Mutational analysis of an antibody Fv against a Pedobacter DUF3606 protein

The starting design was an antibody Fv that sat on a DUF3606 domain-containing protein from Pedobacter mainly through its heavy-chain loops.

Target sequence: MNNFPSLPNKKSIIDLTDEKAQHYWAARLGTTIEGLKSAIRACQSMEAEEVQAYIQDSARTRKLWAADRAHLFG

Starting design: VH: QVQLQQSGAELVRPGTSVKMSCKAAGYTSAPNFLGWIKQRPGHGLEWIGDILVNWSDPNYNEKFKVKATLTADTSSVTAYMQLSSLTSEDSAIYYCTRSYRLLLLYWGQGTLVTVSA VL: DIVMTQSPSSLAMSVGQKVTLSCKSSQSLFDSLNQKNRLAWYQQKPGQSPKMLVYFADTRFSGVPDRFIGSGSGTDFTLTISSVQAEDLADYFCQQNLQEPFTFGAGTKLELK

Predicted complex (target, then binder):
């Protein structure tokens, strides 16, 4: 499934041809298949760098919100 | 060259439904993000939603979530939009678009829908 | 929703004149993730579908003549036609694609004087 140990190439194009490719790219970008599909829909992009930036920003935003809630209650 | 061919004009009665199509033709290696835009005189252009044809996975403007249903046929690279419970407010030209990176790069010729009692 | 306001609503002019069309958004269109202003301009000639002229505020789409110049950032954007040709008589729309729902301005109609 994942035969590439290296980091994603900046010019890489996401390939969703089949279920194996979907699992590979979800893992490579640090998300679930549902998270990958959501990011692709939001960006309308198959550019790995753009999709990765969107996913990383969404994860960072969730962590900041969770930290803020923990501070308020704890 | 990518071309978007939309289905023909529709004359329909209030309270009925209409389904229109948009077929992407021509060679392309890009994904098929097909969207829909409504144009009425005096009301400008409104984004209805889009669908990634490969997954039949629609995304809607909340305003149109009840009015419009977006579907697709992956093998023919065709997007469909059904409009339900038609009123005179639905009389418009409906454009199909092909987008990438949220840019509406190509537009179909439009489908005129006229809702008349 | 991000409200897009275009001015003027219509403009009459002679061939060869310089035209500046305004588009203002109710909030910033700057996409900090991609370092781009997510503002596009479309041209619609009578009886035709819209066609993209400019994207990311200032980048001309393929095949668009050099006389079409997009500029601006944040909330204030312009489309300049440096020397209007007869074929440029059309409606011009701006659109934001930063935040759903993606919204259009009401348009500017460019007419022959």
């Amino acid at each position: 499934m994942n035969n590439f140990p290296s980091l994603p190439n900046k010019k890489s194009i996401i390939d969703l041809t089949d279920e194996k490719a979907q699992h590979y790219w979800a893992a490579r970008l640090g998300t679930t298949i549902e998270g990958l599909k959501s990011a692709i829909r939001a960006c309308q992009s198959m550019e790995a760098e753009e999709v990765q930036a969107y996913i990383q920003d969404s994860a960072r935003t969730r962590k900041l919100w969770a930290a803020d809630r923990a501070h308020l209650f704890g | 060259q990518v071309q978007l061919q939309q289905s023909g004009a529709e004359l329909v009665r209030p309270g009925t439904s209409v389904k229109m199509s948009c077929k992407a033709a021509g060679y392309t290696s890009a994904p098929n993000f097909l969207g829909w835009i409504k144009q009425r005189p005096g009301h400008g252009l409104e984004w209805i939603g889009d669908i990634l044809v490969n997954w039949s996975d629609p995304n809607y403007n909340e305003k149109f979530k009840v009015k419009a249903t977006l579907t697709a046929d992956t093998s023919s690279v065709t997007a469909y939009m059904q409009l339900s419970s038609l009123t005179s407010e639905d009389s418009a030209i409906y454009y199909c678009t092909r987008s990438y990176r949220l840019l509406l790069l190509y537009w179909g010729q439009g489908t005129l829908v006229t809702v008349s009692a | 929703d991000i409200v897009m306001t275009q001015s003027p609503s219509s403009l009459a002019m002679s061939v060869g004149q310089k035209v500046t069309l305004s588009c203002k958004s109710s909030q910033s269109l700057f996409d900090s993730l991609n370092q781009k202003n997510r503002l596009a301009w479309y041209q619609q000639k009578p009886g035709q579908s819209p066609k993209m002229l400019v994207y990311f505020a200032d980048t001309r789409f393929s095949g668009v003549p050099d006389r079409f110049i997009g500029s601006g950032s944040g909330t204030d954007f312009t489309l300049t036609i440096s020397s209007v040709q007869a074929e440029d008589l059309a409606d011009y729309f701006c659109q934001q694609n930063l935040q759903e729902p993606f919204t259009f301005g009401a348009g500017t109609k460019l007419e022959l004087k």

Numbering is sequential along each chain, and residues not marked VH or VL belong to the target. VH Phe33, Asp50, Ser99, Arg101 and Leu102 surrounded target Gln44, while VH Asp57 and Arg101 formed salt bridges with Arg41 and Glu50, respectively. VL Leu33 rested against target Asp57. All structures and binding outcomes were computed, not measured.

Mutating VH asparagine 59 to valine and VL glutamate 100 to leucine was predicted to enhance affinity. VH Val59 packed against Arg41, which the asparagine had only grazed, and VH Asp50 gained a salt bridge to that arginine. Neither residue at VL 100 made steady contact, suggesting a gain centred on Arg41. This design became the parent sequence.

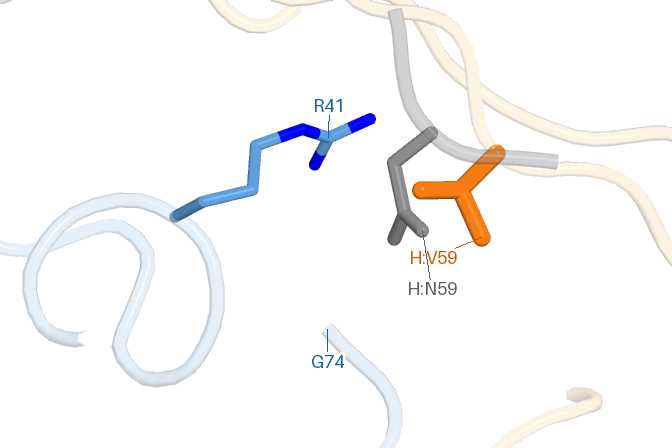
VH asparagine 59 to valine beside Arg41 and Gly74, with the old side chain gray, the new one orange and target residues blue. Here and below, any dashes link polar atoms that lie close in one sampled model; the text goes by what most predictions agree on, which may be fewer bonds.

Changing VH leucine 52 to tryptophan and VH leucine 102 to asparagine increased predicted affinity. The larger ring reached beyond Arg41 to Leu16, Lys37 and Ile40, plausibly burying more nonpolar surface, while VH Asn102 added hydrogen bonds to Gln44 and the Ala42 backbone. Both mutations were carried forward.

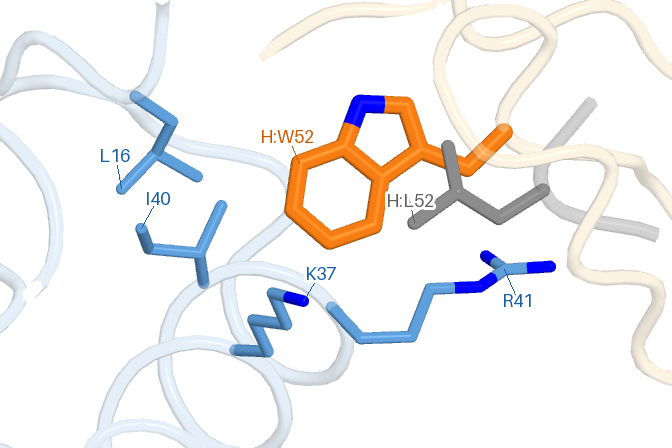
VH leucine 52 to tryptophan with Leu16, Lys37, Ile40 and Arg41.

Following VH isoleucine 51 to lysine and VH proline 58 to leucine, the modelled complex was far less stable. No reliable binding mode emerged. Both original residues had scarcely met Arg41, so they may instead have supported the loop's shape.

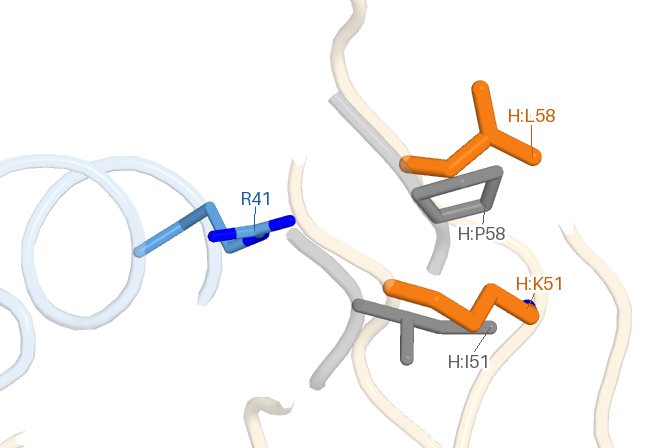
VH isoleucine 51 to lysine and proline 58 to leucine near Arg41, overlaid on the earlier pose.

VH alanine 30 to glycine with VH leucine 105 to isoleucine was predicted to be roughly affinity-neutral. Both positions lost their packing on Phe4, and the latter also left Pro5, suggesting that the target's N-terminal segment contributed little. The parent sequence was retained.

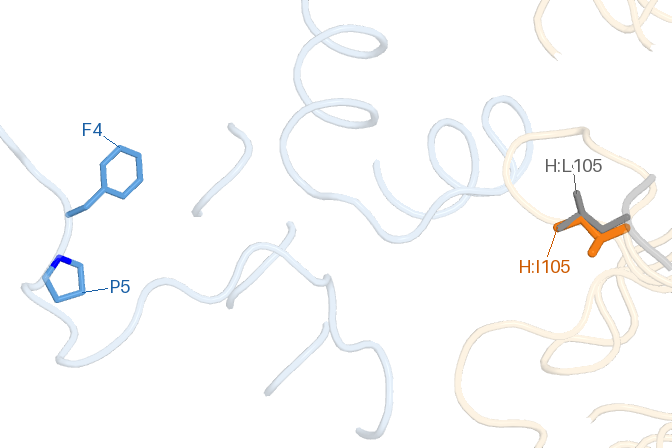
VH leucine 105 to isoleucine with Phe4 and Pro5.

The mutations VH valine 59 to threonine and VL leucine 33 to tyrosine sharply decreased predicted affinity. The tyrosine hydrogen-bonded to target Asp57 but left Ala53. The more polar threonine hardly reached Arg41, and the VH Asp50 salt bridge disappeared, which may have outweighed the new bond.

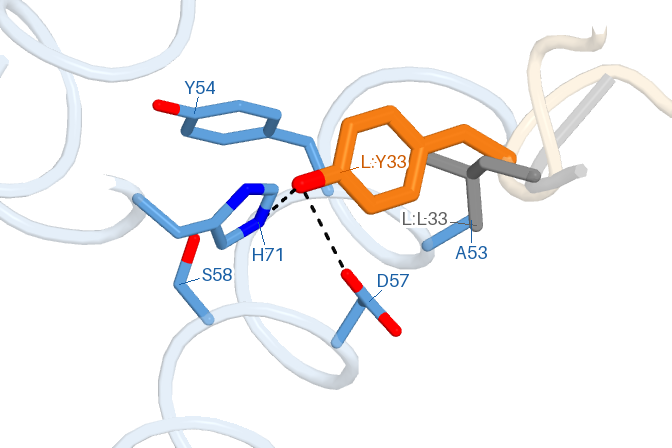
VL leucine 33 to tyrosine with target Ala53, Tyr54 and Asp57.

After VH alanine 30 to aspartate and VH aspartate 50 to asparagine, the complex was predicted to be much less stable. It could not be modelled with confidence. Asparagine lacks the charge with which VH Asp50 had held Arg41, although placing an acid near Phe4 may also have mattered.

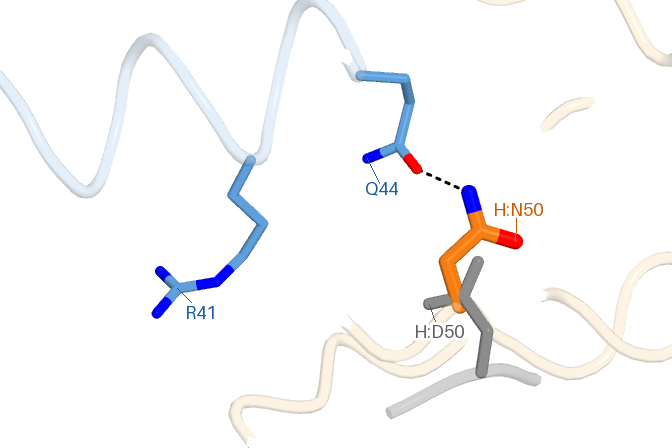
VH aspartate 50 to asparagine with Arg41 and Gln44.

VH arginine 101 to lysine with VL leucine 33 to valine was affinity-enhancing in the prediction. The pose shifted, and the lysine bridged both Glu47 and Glu50, despite the nearby positive Lys11, where arginine had bridged only Glu50. VL Val33 exchanged target Asp57 for Arg60, and VH Asp57 gained a salt bridge to Arg69. Broader charge pairing may explain the gain, and this design became the parent sequence.

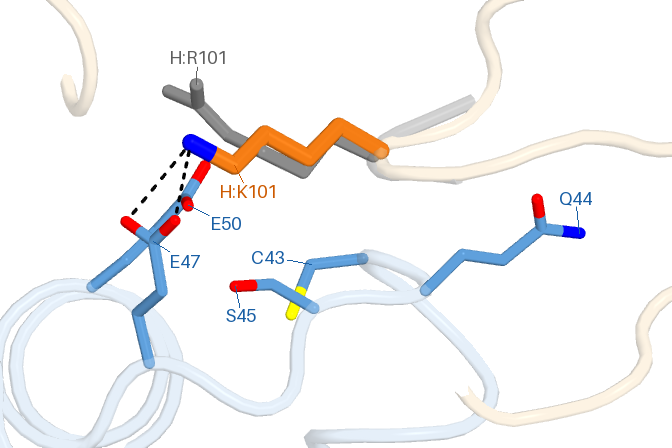
VH arginine 101 to lysine with Gln44, Glu47 and Glu50, the old binder overlaid on the new pose.

Mutating VH phenylalanine 33 to methionine and VH lysine 101 to asparagine greatly lowered predicted affinity. No dependable pose remained. The design had given up both an aromatic ring against Arg41 and Gln44 and the charge facing the glutamates, and either loss could have been responsible.

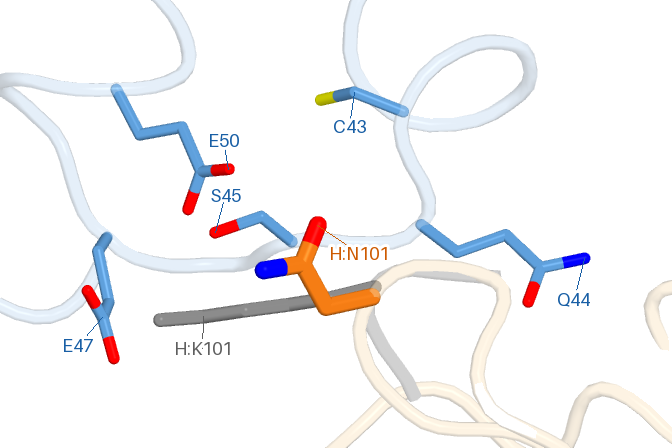
VH lysine 101 to asparagine with Gln44, Glu47 and Glu50, overlaid on the earlier pose.

With VL serine 32 to glutamate and VL asparagine 97 to aspartate, the modelled complex was less stable. Neither acid found a steady partner, and VL Arg38 lost its hydrogen bond to Tyr54. The original residues had been marginal contacts, so the effect was probably indirect.

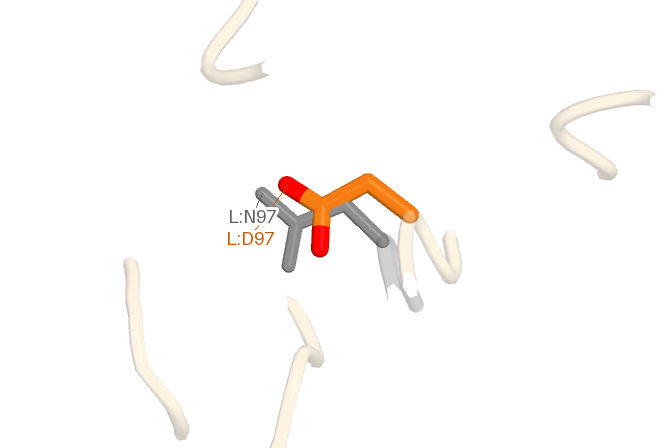
VL asparagine 97 to aspartate, with no target residue close enough to draw.

VH proline 31 to valine with VH tryptophan 55 to tyrosine had an essentially neutral predicted effect. Valine preserved the packing on Met46, and tyrosine kept the Lys37 contact while adding a hydrogen bond to Gln22. Both positions appeared tolerant, but neither mutation was kept.

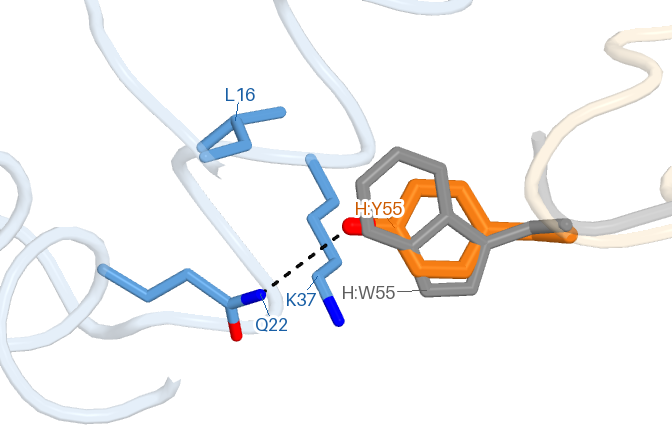
VH tryptophan 55 to tyrosine with Leu16, Gln22 and Lys37.

Changing VH tryptophan 52 and VH asparagine 102 both to phenylalanine decreased predicted affinity substantially. In a shifted pose, the smaller VH Phe52 no longer reached Lys37 or Ile40. VH Phe102 packed against Ala42, Cys43 and Gln44 but could not reproduce the side-chain hydrogen bonds of asparagine.

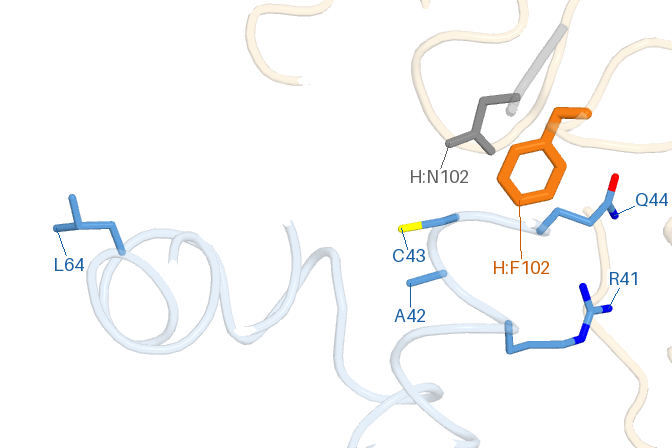
VH asparagine 102 to phenylalanine with Ala42, Cys43 and Gln44.

Following VH aspartate 50 to glutamate and VL leucine 98 to phenylalanine, predicted stability fell. The phenylalanine added packing on Lys63, but the glutamate retained only Gln44 and lost Arg41. Side-chain length therefore seemed to matter at VH 50, as well as charge.

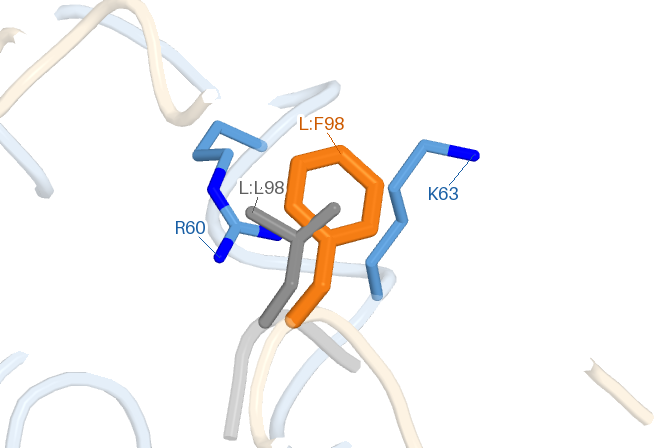
VL leucine 98 to phenylalanine with Arg60 and Lys63.

Mutating VH lysine 101 and VL leucine 98 both to methionine was predicted to reduce affinity. VH Met101 kept the backbone hydrogen bond to Gln44 and touched Leu7 but, being uncharged, could not pair with the glutamates. VL Met98 largely withdrew from Arg60.

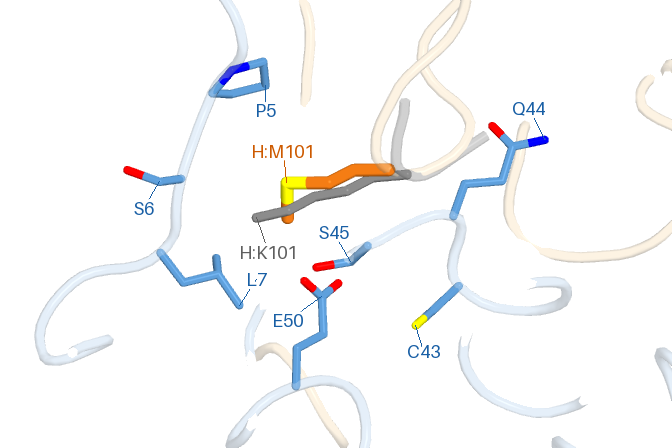
VH lysine 101 to methionine with Leu7, Gln44 and Glu50.

The mutations VL valine 33 to leucine and VL phenylalanine 102 to tyrosine lowered predicted affinity. The pose moved, with the leucine returning from Arg60 to target Asp57 and the tyrosine losing the packing on Leu64. A compact residue at VL 33 may have fitted better, though its effect was not isolated.

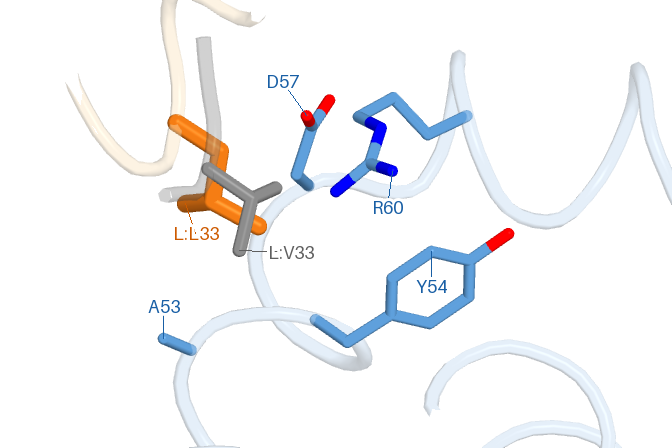
VL valine 33 to leucine with target Ala53, Tyr54, Asp57 and Arg60.

After VH phenylalanine 33 to aspartate and VL leucine 100 to glutamine, the modelled complex was far less stable. Its arrangement was uncertain. Polar groups had replaced both the ring against Arg41 and Gln44 and a leucine that, in the parent sequence, now packed on Leu64 and Trp65.

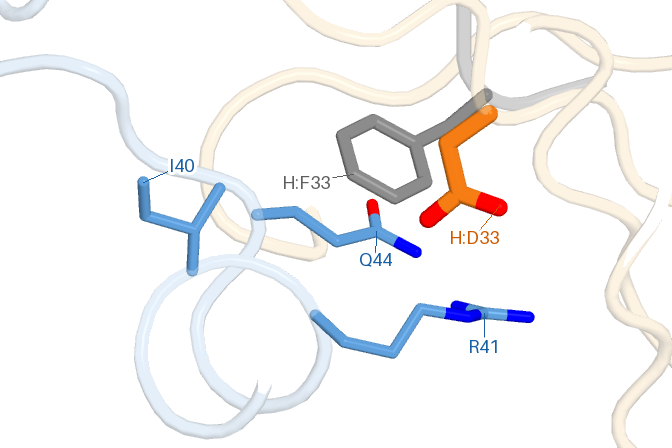
VH phenylalanine 33 to aspartate with Ile40, Arg41 and Gln44, overlaid on the earlier pose.

VH aspartate 57 to asparagine with VH lysine 101 to tyrosine was predicted to be strongly affinity-reducing. The neutral replacements lost the salt bridges to Arg41, Arg69, Glu47 and Glu50. The Fv repositioned, leaving the tyrosine against Trp65 and the asparagine only brushing Met46.

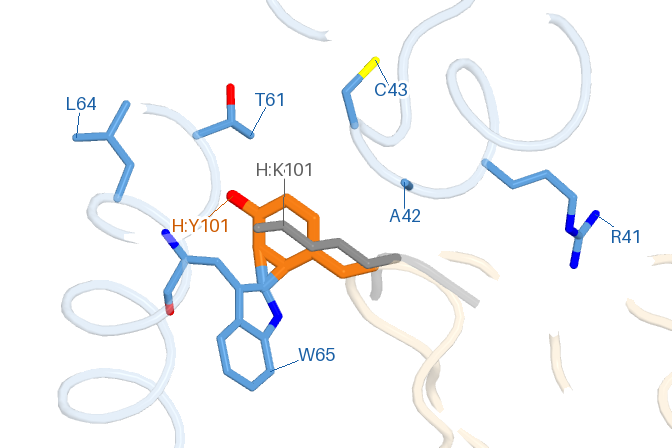
VH lysine 101 to tyrosine with Arg41, Leu64 and Trp65, the old binder overlaid on the new pose.

Changing VH tyrosine 100 to serine and VL arginine 38 to valine caused a large decrease in predicted affinity. No credible pose was obtained. The smaller side chains were presumably unable to replace the tyrosine's packing on Gln44 and Ser45 or the arginine's hydrogen bond to Tyr54.

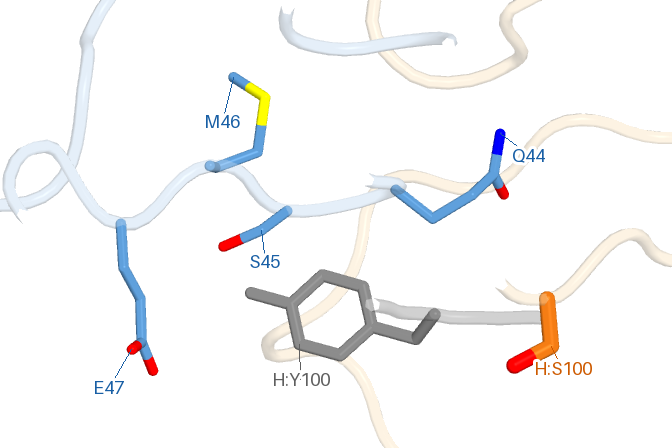
VH tyrosine 100 to serine with Gln44, Ser45, Met46 and Glu47.

The best design overall carried VH Trp52, Val59, Lys101 and Asn102 with VL Val33 and Leu100. Its interface was modelled confidently, and its predicted binding was far better than that of the starting design.

Final design: VH: QVQLQQSGAELVRPGTSVKMSCKAAGYTSAPNFLGWIKQRPGHGLEWIGDIWVNWSDPVYNEKFKVKATLTADTSSVTAYMQLSSLTSEDSAIYYCTRSYKNLLLYWGQGTLVTVSA VL: DIVMTQSPSSLAMSVGQKVTLSCKSSQSLFDSVNQKNRLAWYQQKPGQSPKMLVYFADTRFSGVPDRFIGSGSGTDFTLTISSVQAEDLADYFCQQNLQLPFTFGAGTKLELK

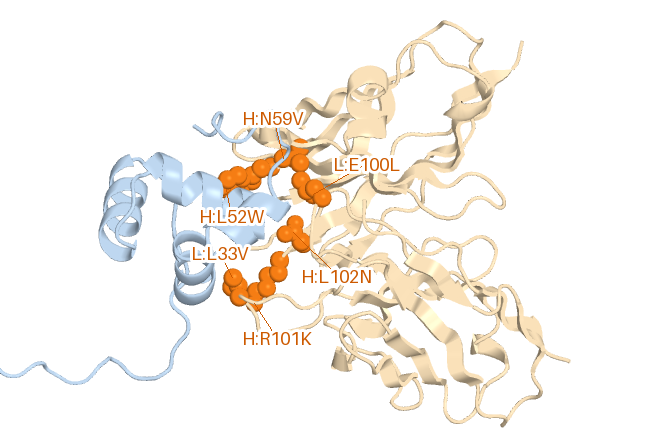
The final complex, with the target pale blue, the binder pale orange and side chains differing from the start as orange spheres.

Because mutations were made in pairs, individual preferences remained inferences. The predictions favored a binder built around Arg41 and Gln44, with aspartates at VH 50 and 57 for the arginine, and Phe33, Trp52 and Val59 of VH packing around it. They favored Tyr100 and Asn102 of VH for packing and hydrogen bonding at Gln44, and a lysine at VH 101 for Glu47 and Glu50. In VL, the preferred residues were a compact Val33 and a hydrogen-bonding Arg38 at Tyr54, Leu98 against Arg60, and nonpolar Leu100 and Phe102 against Leu64. The predictions argued against neutralizing the salt bridges, lengthening VH Asp50, shrinking the central aromatics, making the packing residues polar or disturbing VH Ile51 and Pro58 together.